# Mutating a minibinder against a RelE/ParE family toxin

The target was a bacterial toxin of the RelE/ParE family, from a type II toxin-antitoxin system. Its binding site centered on a strand near the N-terminus, flanked by helices and a neighboring patch of sheet.

Target sequence: MSYQVLVGHEAEKTIVKLDRTTAGRIRDQIRKIAANPFDPRISNQLKMTPEKRYSRVGDWRIVYEVNEIQKVIDVSAVQHRSRVYKELKK

Starting minibinder, 63 residues: MKFVIFVFKKDGSPVELSDAEVRALARKLLGYKGLNVDNWRVSSEPITAGLFIIADELPPEEQ

Here is the predicted structure of the unmutated complex.
Amino acid sequence: MSYQVLVGHEAEKTIVKLDRTTAGRIRDQIRKIAANPFDPRISNQLKMTPEKRYSRVGDWRIVYEVNEIQKVIDVSAVQHRSRVYKELKK
Amino acid sequence: MKFVIFVFKKDGSPVELSDAEVRALARKLLGYKGLNVDNWRVSSEPITAGLFIIADELPPEEQ
Repeated sequence: MSYQVLVGHEAEKTIVKLDRTTAGRIRDQIRKIAANPFDPRISNQLKMTPEKRYSRVGDWRIVYEVNEIQKVIDVSAVQHRSRVYKELKK
Repeated sequence: MKFVIFVFKKDGSPVELSDAEVRALARKLLGYKGLNVDNWRVSSEPITAGLFIIADELPPEEQ
């Protein structure tokens, strides 16, 4: 049984702005996350928000949270690696 | 507010849901987040090996 993926408003806004090839690669990665959201080859825990995980596509990160009860993956953000560092506080 | 739900089958075959099934799934998943989508625009769009469900909150209207 695979997970259903809910893509939040901000994540979707980012994906539609990307070139078709990059957007397609991100959506392909979302499919892989849906098949196994904790696969250590593709999934990493975020340090600042440990309830969330991320997966990489080139210089982009798909930030998501897994709801095991509902079998839902909540994608809250798709972020460029450099932008993530700019949002970190000192 | 707008949410997109990806629905996939393991075998990669097309996903077909009725309009009622699409709304029911959107209500289930967004209801878990505390959202009532009864007055939202809910539609679906086929994609390679799956289905997008698009739930879009319309401006409040008197009904």

All structures and binding effects here are computational predictions, not measurements. Each mutant was made from, and compared with, the best design so far, called the parent.

## 1. F8->Y and K28->L

Binder loop residue F8 rested against target R31 and A34, while K28, in the binder's first helix, grazed target Q70. F8->Y with K28->L: a far worse binder, by prediction.

The mutant could not be placed confidently on the target. Tyrosine's hydroxyl may have been unwelcome near target A34, but either mutation could have been responsible.

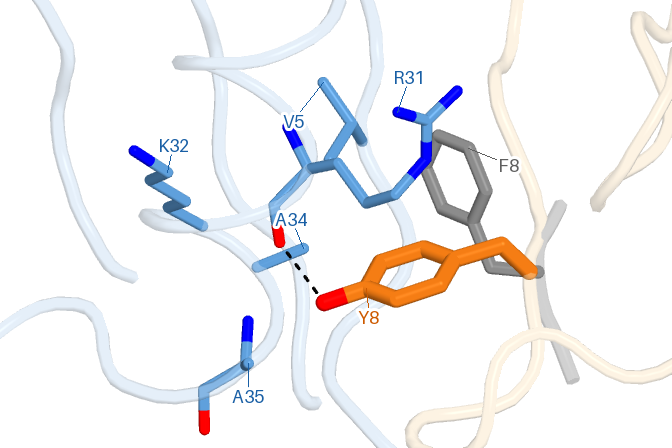
F8->Y near target R31 and A34, with the old side chain gray, the new one orange and target residues blue. Dashes in these pictures mark polar contacts in a single prediction; a bond that most other predictions lack is treated as absent in the text.

## 2. L29->I and A49->E

Binder helix residue L29 brushed target Q4 and V72, and loop residue A49 just reached target R31. The predicted effect of L29->I with A49->E was roughly neutral for binding.

Binder I29 now met target L6, E49 lay against target R31, and Y32 gained target V72. Binder I5 and L30 both lost target L6, so gains and losses may have canceled. The parent stayed.

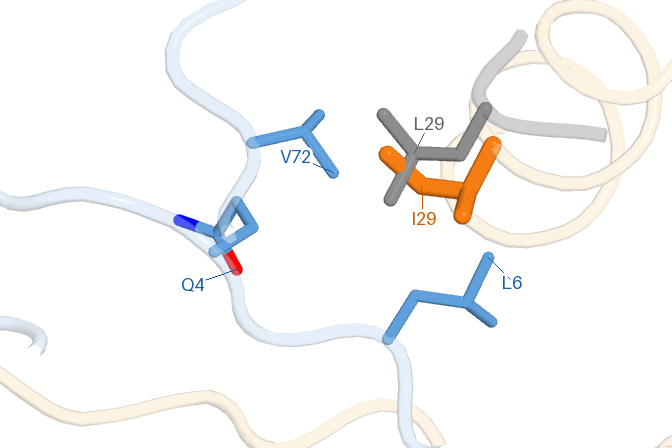
L29->I beside target Q4, L6 and V72.

## 3. V4->T and F6->W

In the binder's first strand, V4 and F6 made backbone hydrogen bonds to target V7 and V5, respectively. V4 also touched target E12, and F6 touched target V7, R27 and I30. With V4->T and F6->W in the binder, predicted affinity roughly held.

Both backbone bonds survived, and W6 still reached target R27 and I30. That may have cushioned the lost packing against target E12 and V7, and between binder I5 and target L6. Neither mutation was kept.

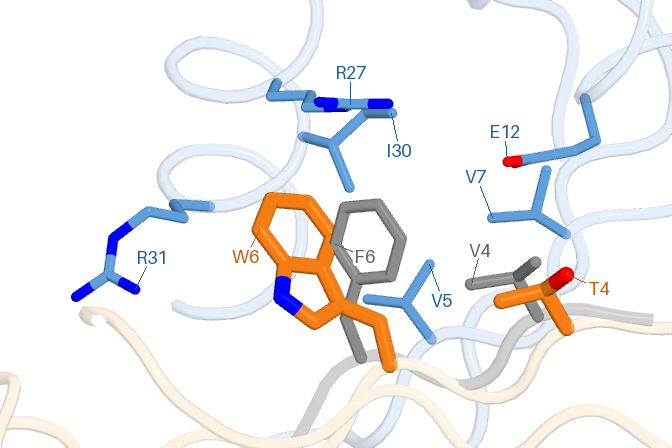
V4->T and F6->W among target V5, V7, E12, R27 and I30.

## 4. K2->Y and F8->L

Binder K2 shared a backbone hydrogen bond with target H9, and F8 covered target R31 and A34. For K2->Y with F8->L, the computed call was worse.

No reliable pose emerged. Losing either lysine's charge near target E12 or the broad ring at binder position 8 could have hurt.

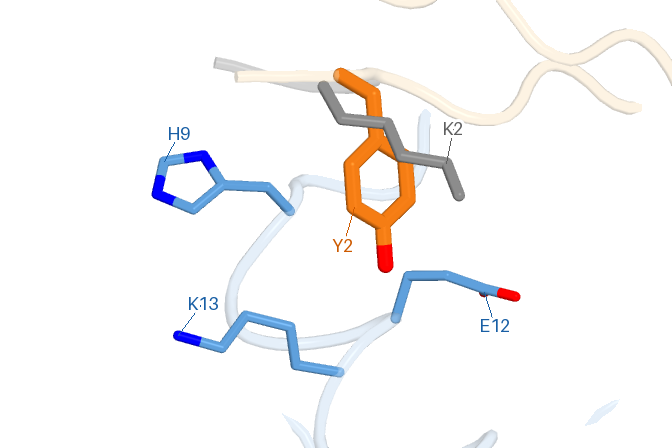
K2->Y near target H9, E12 and K13.

## 5. K33->A

Binder helix residue K33 lay across target L6 and formed a salt bridge with target D74. K33->A: a far worse predicted binder.

The pose became uncertain. Alanine has neither lysine's long hydrocarbon stem nor its positive tip, so this single mutation probably removed both interactions at once.

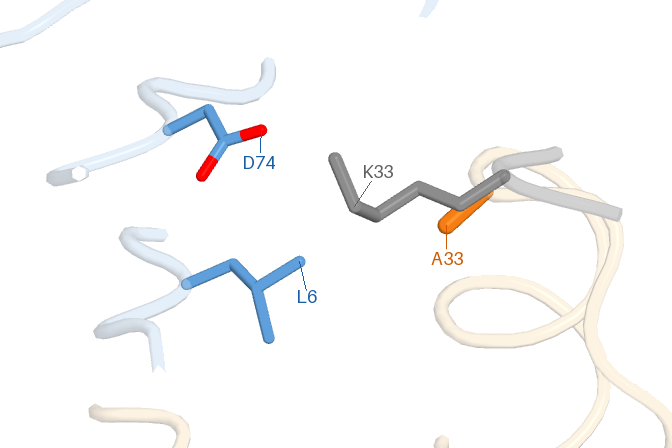
K33->A laid onto the parent's pose, beside target L6 and D74.

## 6. K10->E

Binder loop residue K10 made only glancing contact with target M1 and S2. The modeled effect of K10->E was about neutral for binding.

E10 settled against target S2, but charge seemed to matter little at this rim. The parent was unchanged.

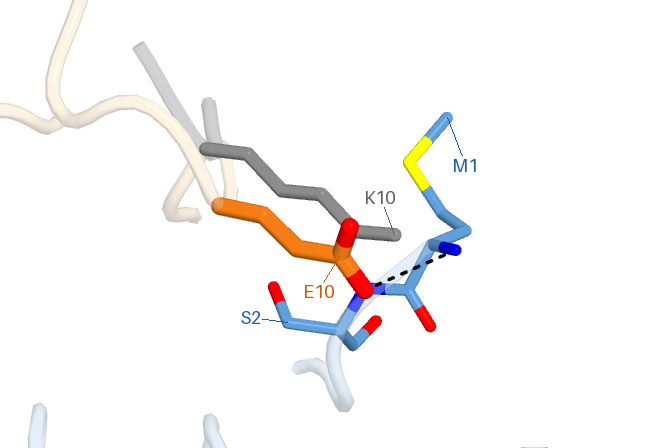
K10->E next to target M1 and S2.

## 7. K10->E and R41->T

Binder K10 skimmed target M1 and S2, while R41, in the binder's second strand, had no lasting target contact. When K10->E and R41->T went in together, expected affinity stayed about level.

E10 touched both target M1 and S2, and T41 remained uninvolved. Both positions looked peripheral, and neither mutation was carried forward.

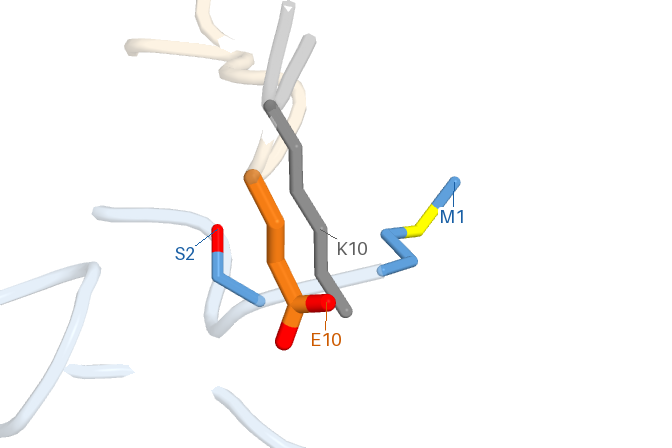
K10->E in the double mutant, with target M1 and S2.

## 8. F6->V and L29->F

Binder F6 nestled among target V7, R27 and I30, and L29 lightly touched target Q4 and V72. The predicted call on F6->V with L29->F: worse.

There was no trustworthy pose to inspect. Valine may have been too short to reach the target helix, or phenylalanine too bulky against the sheet.

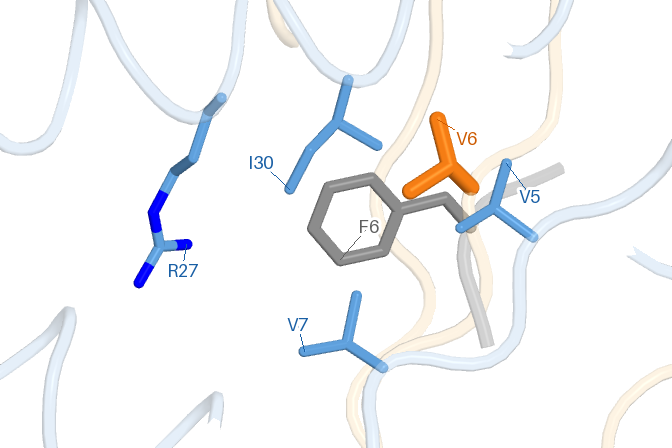
F6->V among target V5, V7, R27 and I30.

## 9. I5->F and K28->D

Binder strand residue I5 leaned on target L6, and K28 grazed target Q70. I5->F with K28->D made a worse binder in the prediction.

No confident placement was found. A ring might have crowded target L6, and aspartate both shortened position 28 and reversed its charge, but the two effects were not separated.

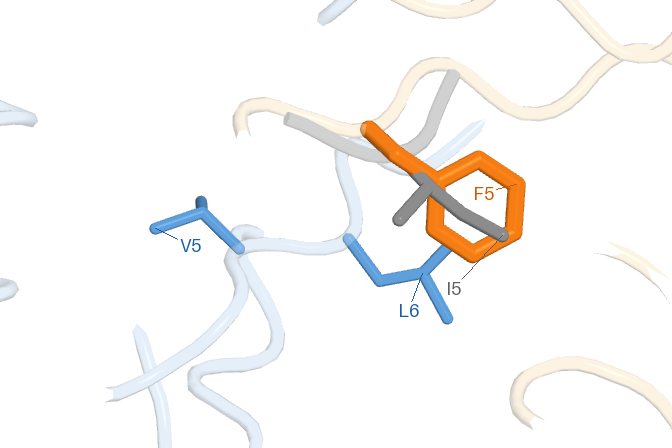
I5->F beside target V5 and L6.

## 10. L29->F

Binder L29, in light contact with target Q4 and V72, was now mutated alone. The computed effect of L29->F was unfavorable for binding.

Again the pose was uncertain. A rigid ring probably fit poorly between binder helix and target sheet. This mutation could also account for mutant 8, leaving the cost of F6->V unknown.

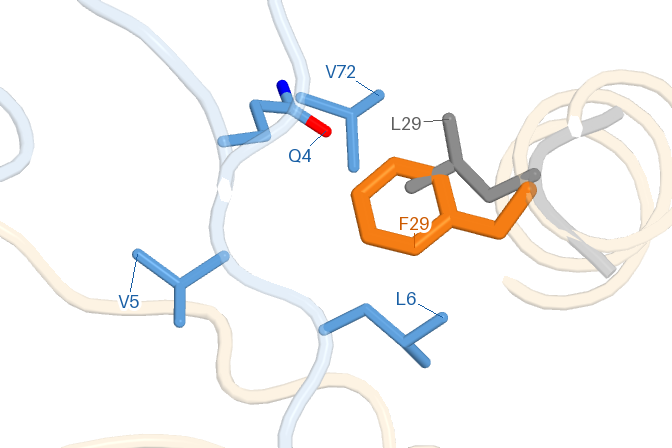
L29->F facing target Q4, V5, L6 and V72.

## 11. V4->L

Binder V4 paired its backbone with target V7 and touched target E12. When V4->L went into the binder, predicted affinity rose sharply, and this mutant became the parent.

L4 kept both contacts and added packing against target V7, while binder F6 gained packing against target V5. Leucine's extra carbon likely filled space that valine could not reach, tightening the nonpolar contact between the paired strands.

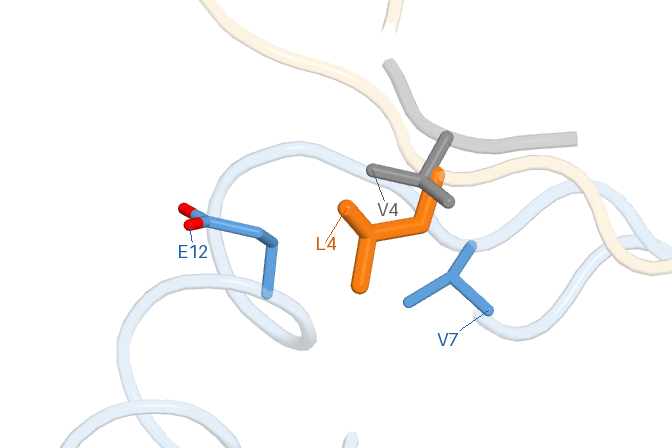
V4->L beside target V7 and E12.

## 12. K28->R and F52->M

Binder K28 still only brushed target Q70, and F52, in the binder's third strand, had no steady contact in this parent. For K28->R with F52->M, the predicted call was far better. Both joined L4 in the new parent.

R28 hydrogen-bonded to target Q4 and the backbone of target Q70, while M52 grazed target R27. Binder Y32 traded a hydrogen bond to target Q70 for packing against target N67, V72 and D74, and binder L30 lost target L6. Arginine's ability to donate several hydrogen bonds offered a plausible explanation, though neither mutation was tested alone.

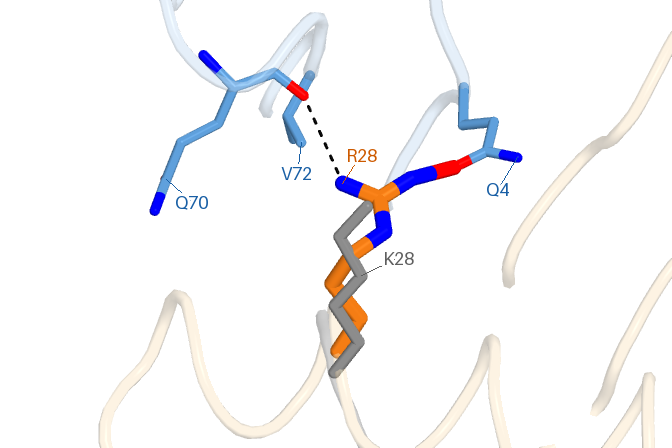
K28->R near target Q4, Q70 and V72.

## 13. K2->T and F8->Q

In this parent, binder K2 had a backbone hydrogen bond to target H9, plus packing and a salt bridge with target E12. Binder F8 covered target I30, R31 and A34. K2->T with F8->Q: a far worse binder, as modeled.

T2 kept only the hydrogen bond, and Q8 merely skimmed target S2, R31 and A34. Binder F6, R28 and Y32 each lost a contact, although L30 regained one. Removing a charge pair and putting a polar amide on a largely nonpolar patch may both have contributed.

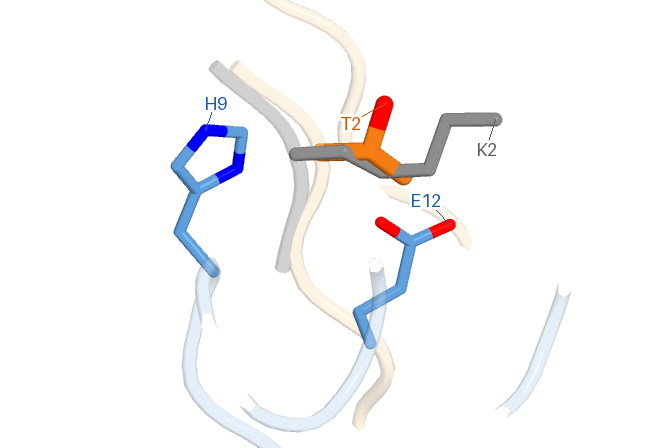
K2->T beside target H9 and E12.

## 14. F3->Y and L4->F

Binder F3 lay over target L6 and G8, and its strand neighbor L4 pressed against target V7 and E12. The predicted effect of F3->Y with L4->F was strongly unfavorable for binding.

Those contacts persisted, F4 even reached target V16, and binder L30 met target L6, so the local contacts did not explain the drop. Farther away, binder R28 lost its bond to target Q70 and Y32 lost target D74, suggesting that the added bulk shifted the binder.

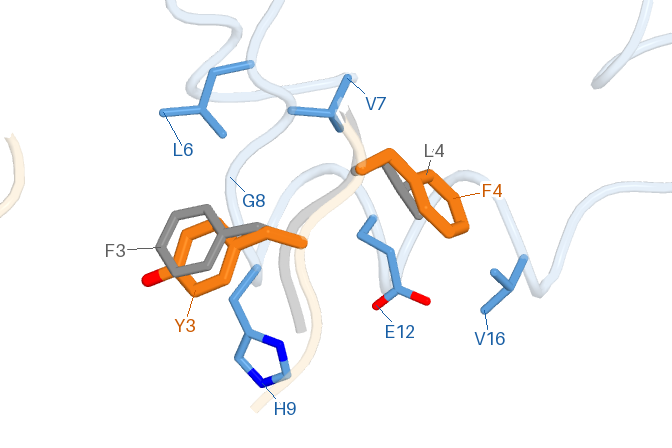
F3->Y and L4->F among target L6, V7, G8, E12 and V16.

## 15. L25->T and K33->R

On the binder helix, L25 touched target Q4, while K33 crossed target L6 to pair with target D74. With L25->T and K33->R in the binder, computed affinity rose, and both were carried into the new parent.

R33 preserved the packing and salt bridge. The smaller T25 scarcely reached target Q4, but binder V7 and L29 now lay against it. Threonine may have made room for them, or arginine may have suited the carboxylate better; the credit could not be divided.

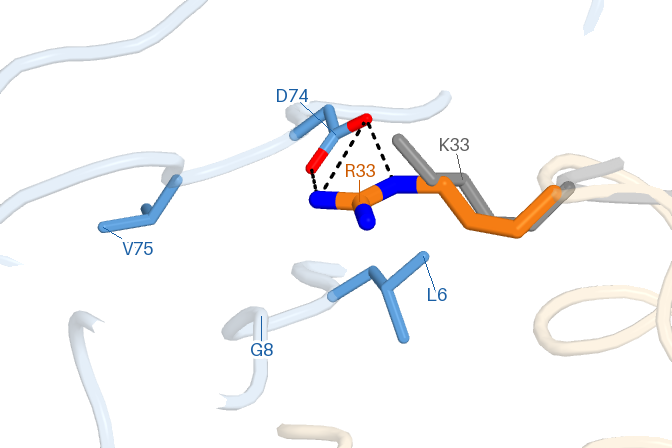
K33->R with target L6, G8, D74 and V75.

## 16. T25->Q and R33->Y

Binder T25 grazed target Q4, and R33 engaged target L6 and D74. The modeled call on T25->Q with R33->Y: far worse.

Q25 remained marginal. Y33 still covered target L6 but offered target D74 only a hydrogen bond, and binder I5 lost target L6. Replacing the salt bridge with an uncharged partner was the likeliest cost.

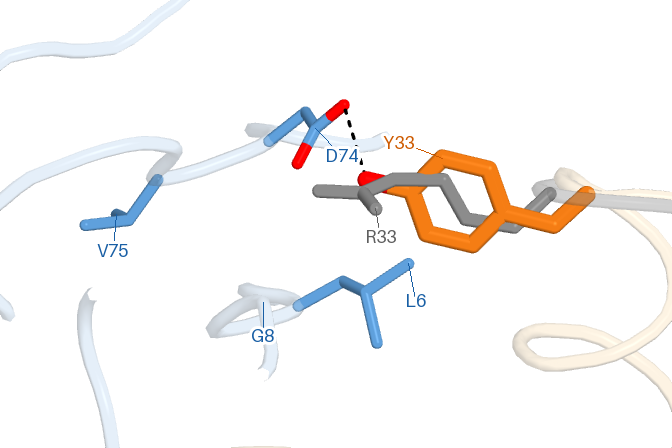
R33->Y near target L6, G8, D74 and V75.

## 17. Y32->W and R33->Y

Binder helix residue Y32 spread across target N67, Q70, V72 and D74, next to the salt bridge from binder R33 to target D74. Y32->W with R33->Y gave a far worse predicted binder.

W32 retained only target N67. Y33 touched target L6 and D74 and hydrogen-bonded to the latter. Binder R28 also lost target Q70, and L29 lost target Q4. An ill-fitting indole may have compounded the missing charge.

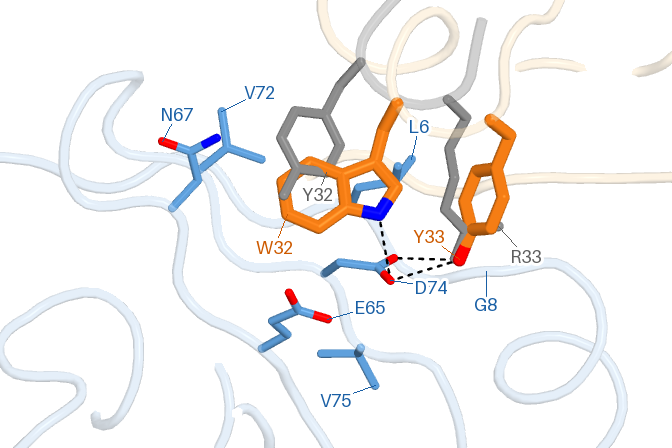
Y32->W and R33->Y facing target L6, N67, V72 and D74.

## 18. Y32->F

This mutation removed just the hydroxyl from binder Y32, which contacted target N67, Q70, V72 and D74. The expected effect of Y32->F was about neutral for binding.

F32 kept target Q70 and V72 but lost the other two, and binder R33 slipped off target L6. The ring apparently supplied most of what this position contributed. The parent retained tyrosine.

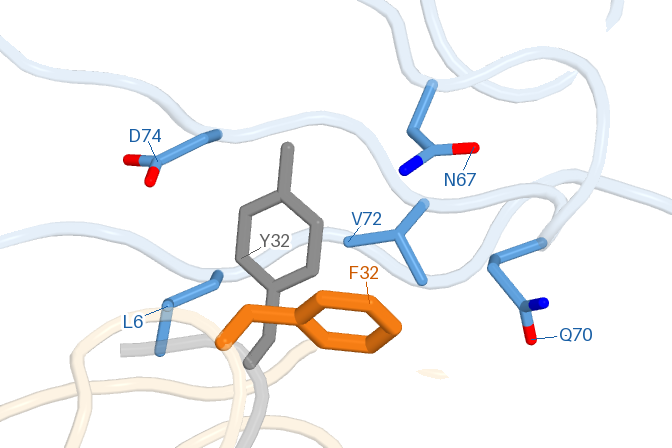
Y32->F among target L6, N67, Q70, V72 and D74.

## 19. F6->M and R33->N

Binder F6 sat against target V5, V7, R27 and I30, while R33 crossed target L6 to its salt bridge with target D74. When F6->M and R33->N went in, predicted affinity fell steeply.

M6 kept its backbone bond and reached target R27 and I30, but lost packing against both target valines. N33 hardly reached target L6 or D74. Binder R28 and L29 also lost contacts, while L30 gained one. The missing positive charge fit the earlier losses at position 33, though the missing ring may have mattered too.

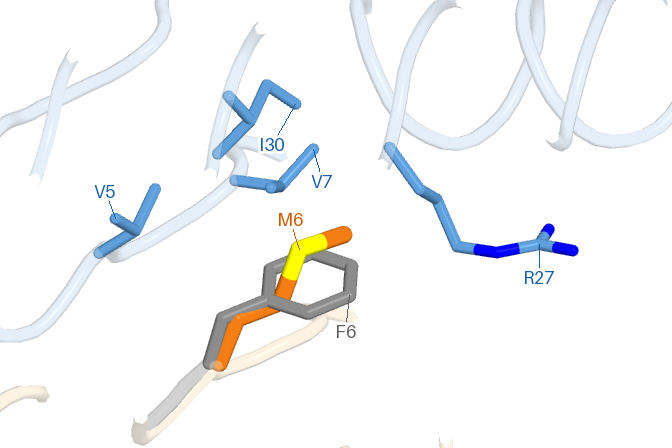
F6->M among target V5, V7, R27 and I30.

## The resulting design

The best design overall was mutant 15, carrying V4->L, L25->T, K28->R, K33->R and F52->M. It was predicted to bind far better than the start, with a confidently modeled interface.

Final sequence: MKFLIFVFKKDGSPVELSDAEVRATARRLLGYRGLNVDNWRVSSEPITAGLMIIADELPPEEQ

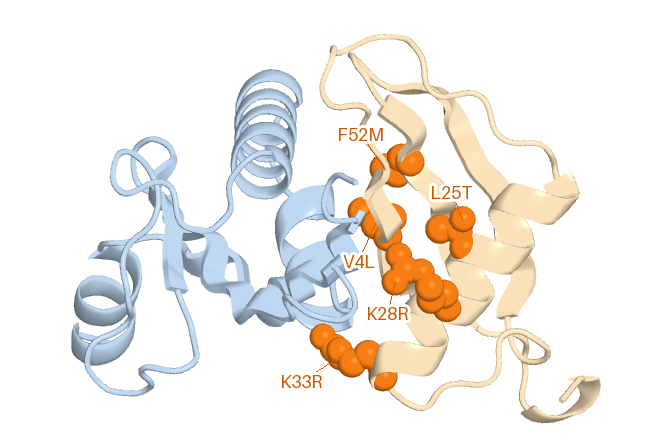
The final complex, with the target pale blue, the binder pale orange and side chains that differ from the start as orange spheres.

## What this target wants

The predictions favored a binder strand hydrogen-bonded through positions 2, 4 and 6 to target H9, V7 and V5. Leucine at binder position 4 gave the one gain traceable to a single mutation, probably by reaching target V7. Aromatic rings appeared to suit binder position 6, against target R27 and I30, where tryptophan was also tolerated. Phenylalanine seemed the safest choice at binder position 8, against target I30, R31 and A34, although every replacement there came with a second mutation.

On the binder helix, the predictions favored a long, positive side chain at 33, crossing target L6 to reach target D74. A six-membered ring at binder position 32 covered target Q70 and V72, with the hydroxyl optional. The best design also placed arginine at 28, linking target Q4 and Q70, and an aliphatic side chain at 29. Binder positions 10 and 41 tolerated the changes tried.

The clearest things to avoid were an uncharged residue at binder position 33 and phenylalanine at 29. Less certainly, since they were seen only in double mutants, the predictions disfavored extra bulk at binder positions 3 to 5, tryptophan at 32 and the loss of lysine at 2.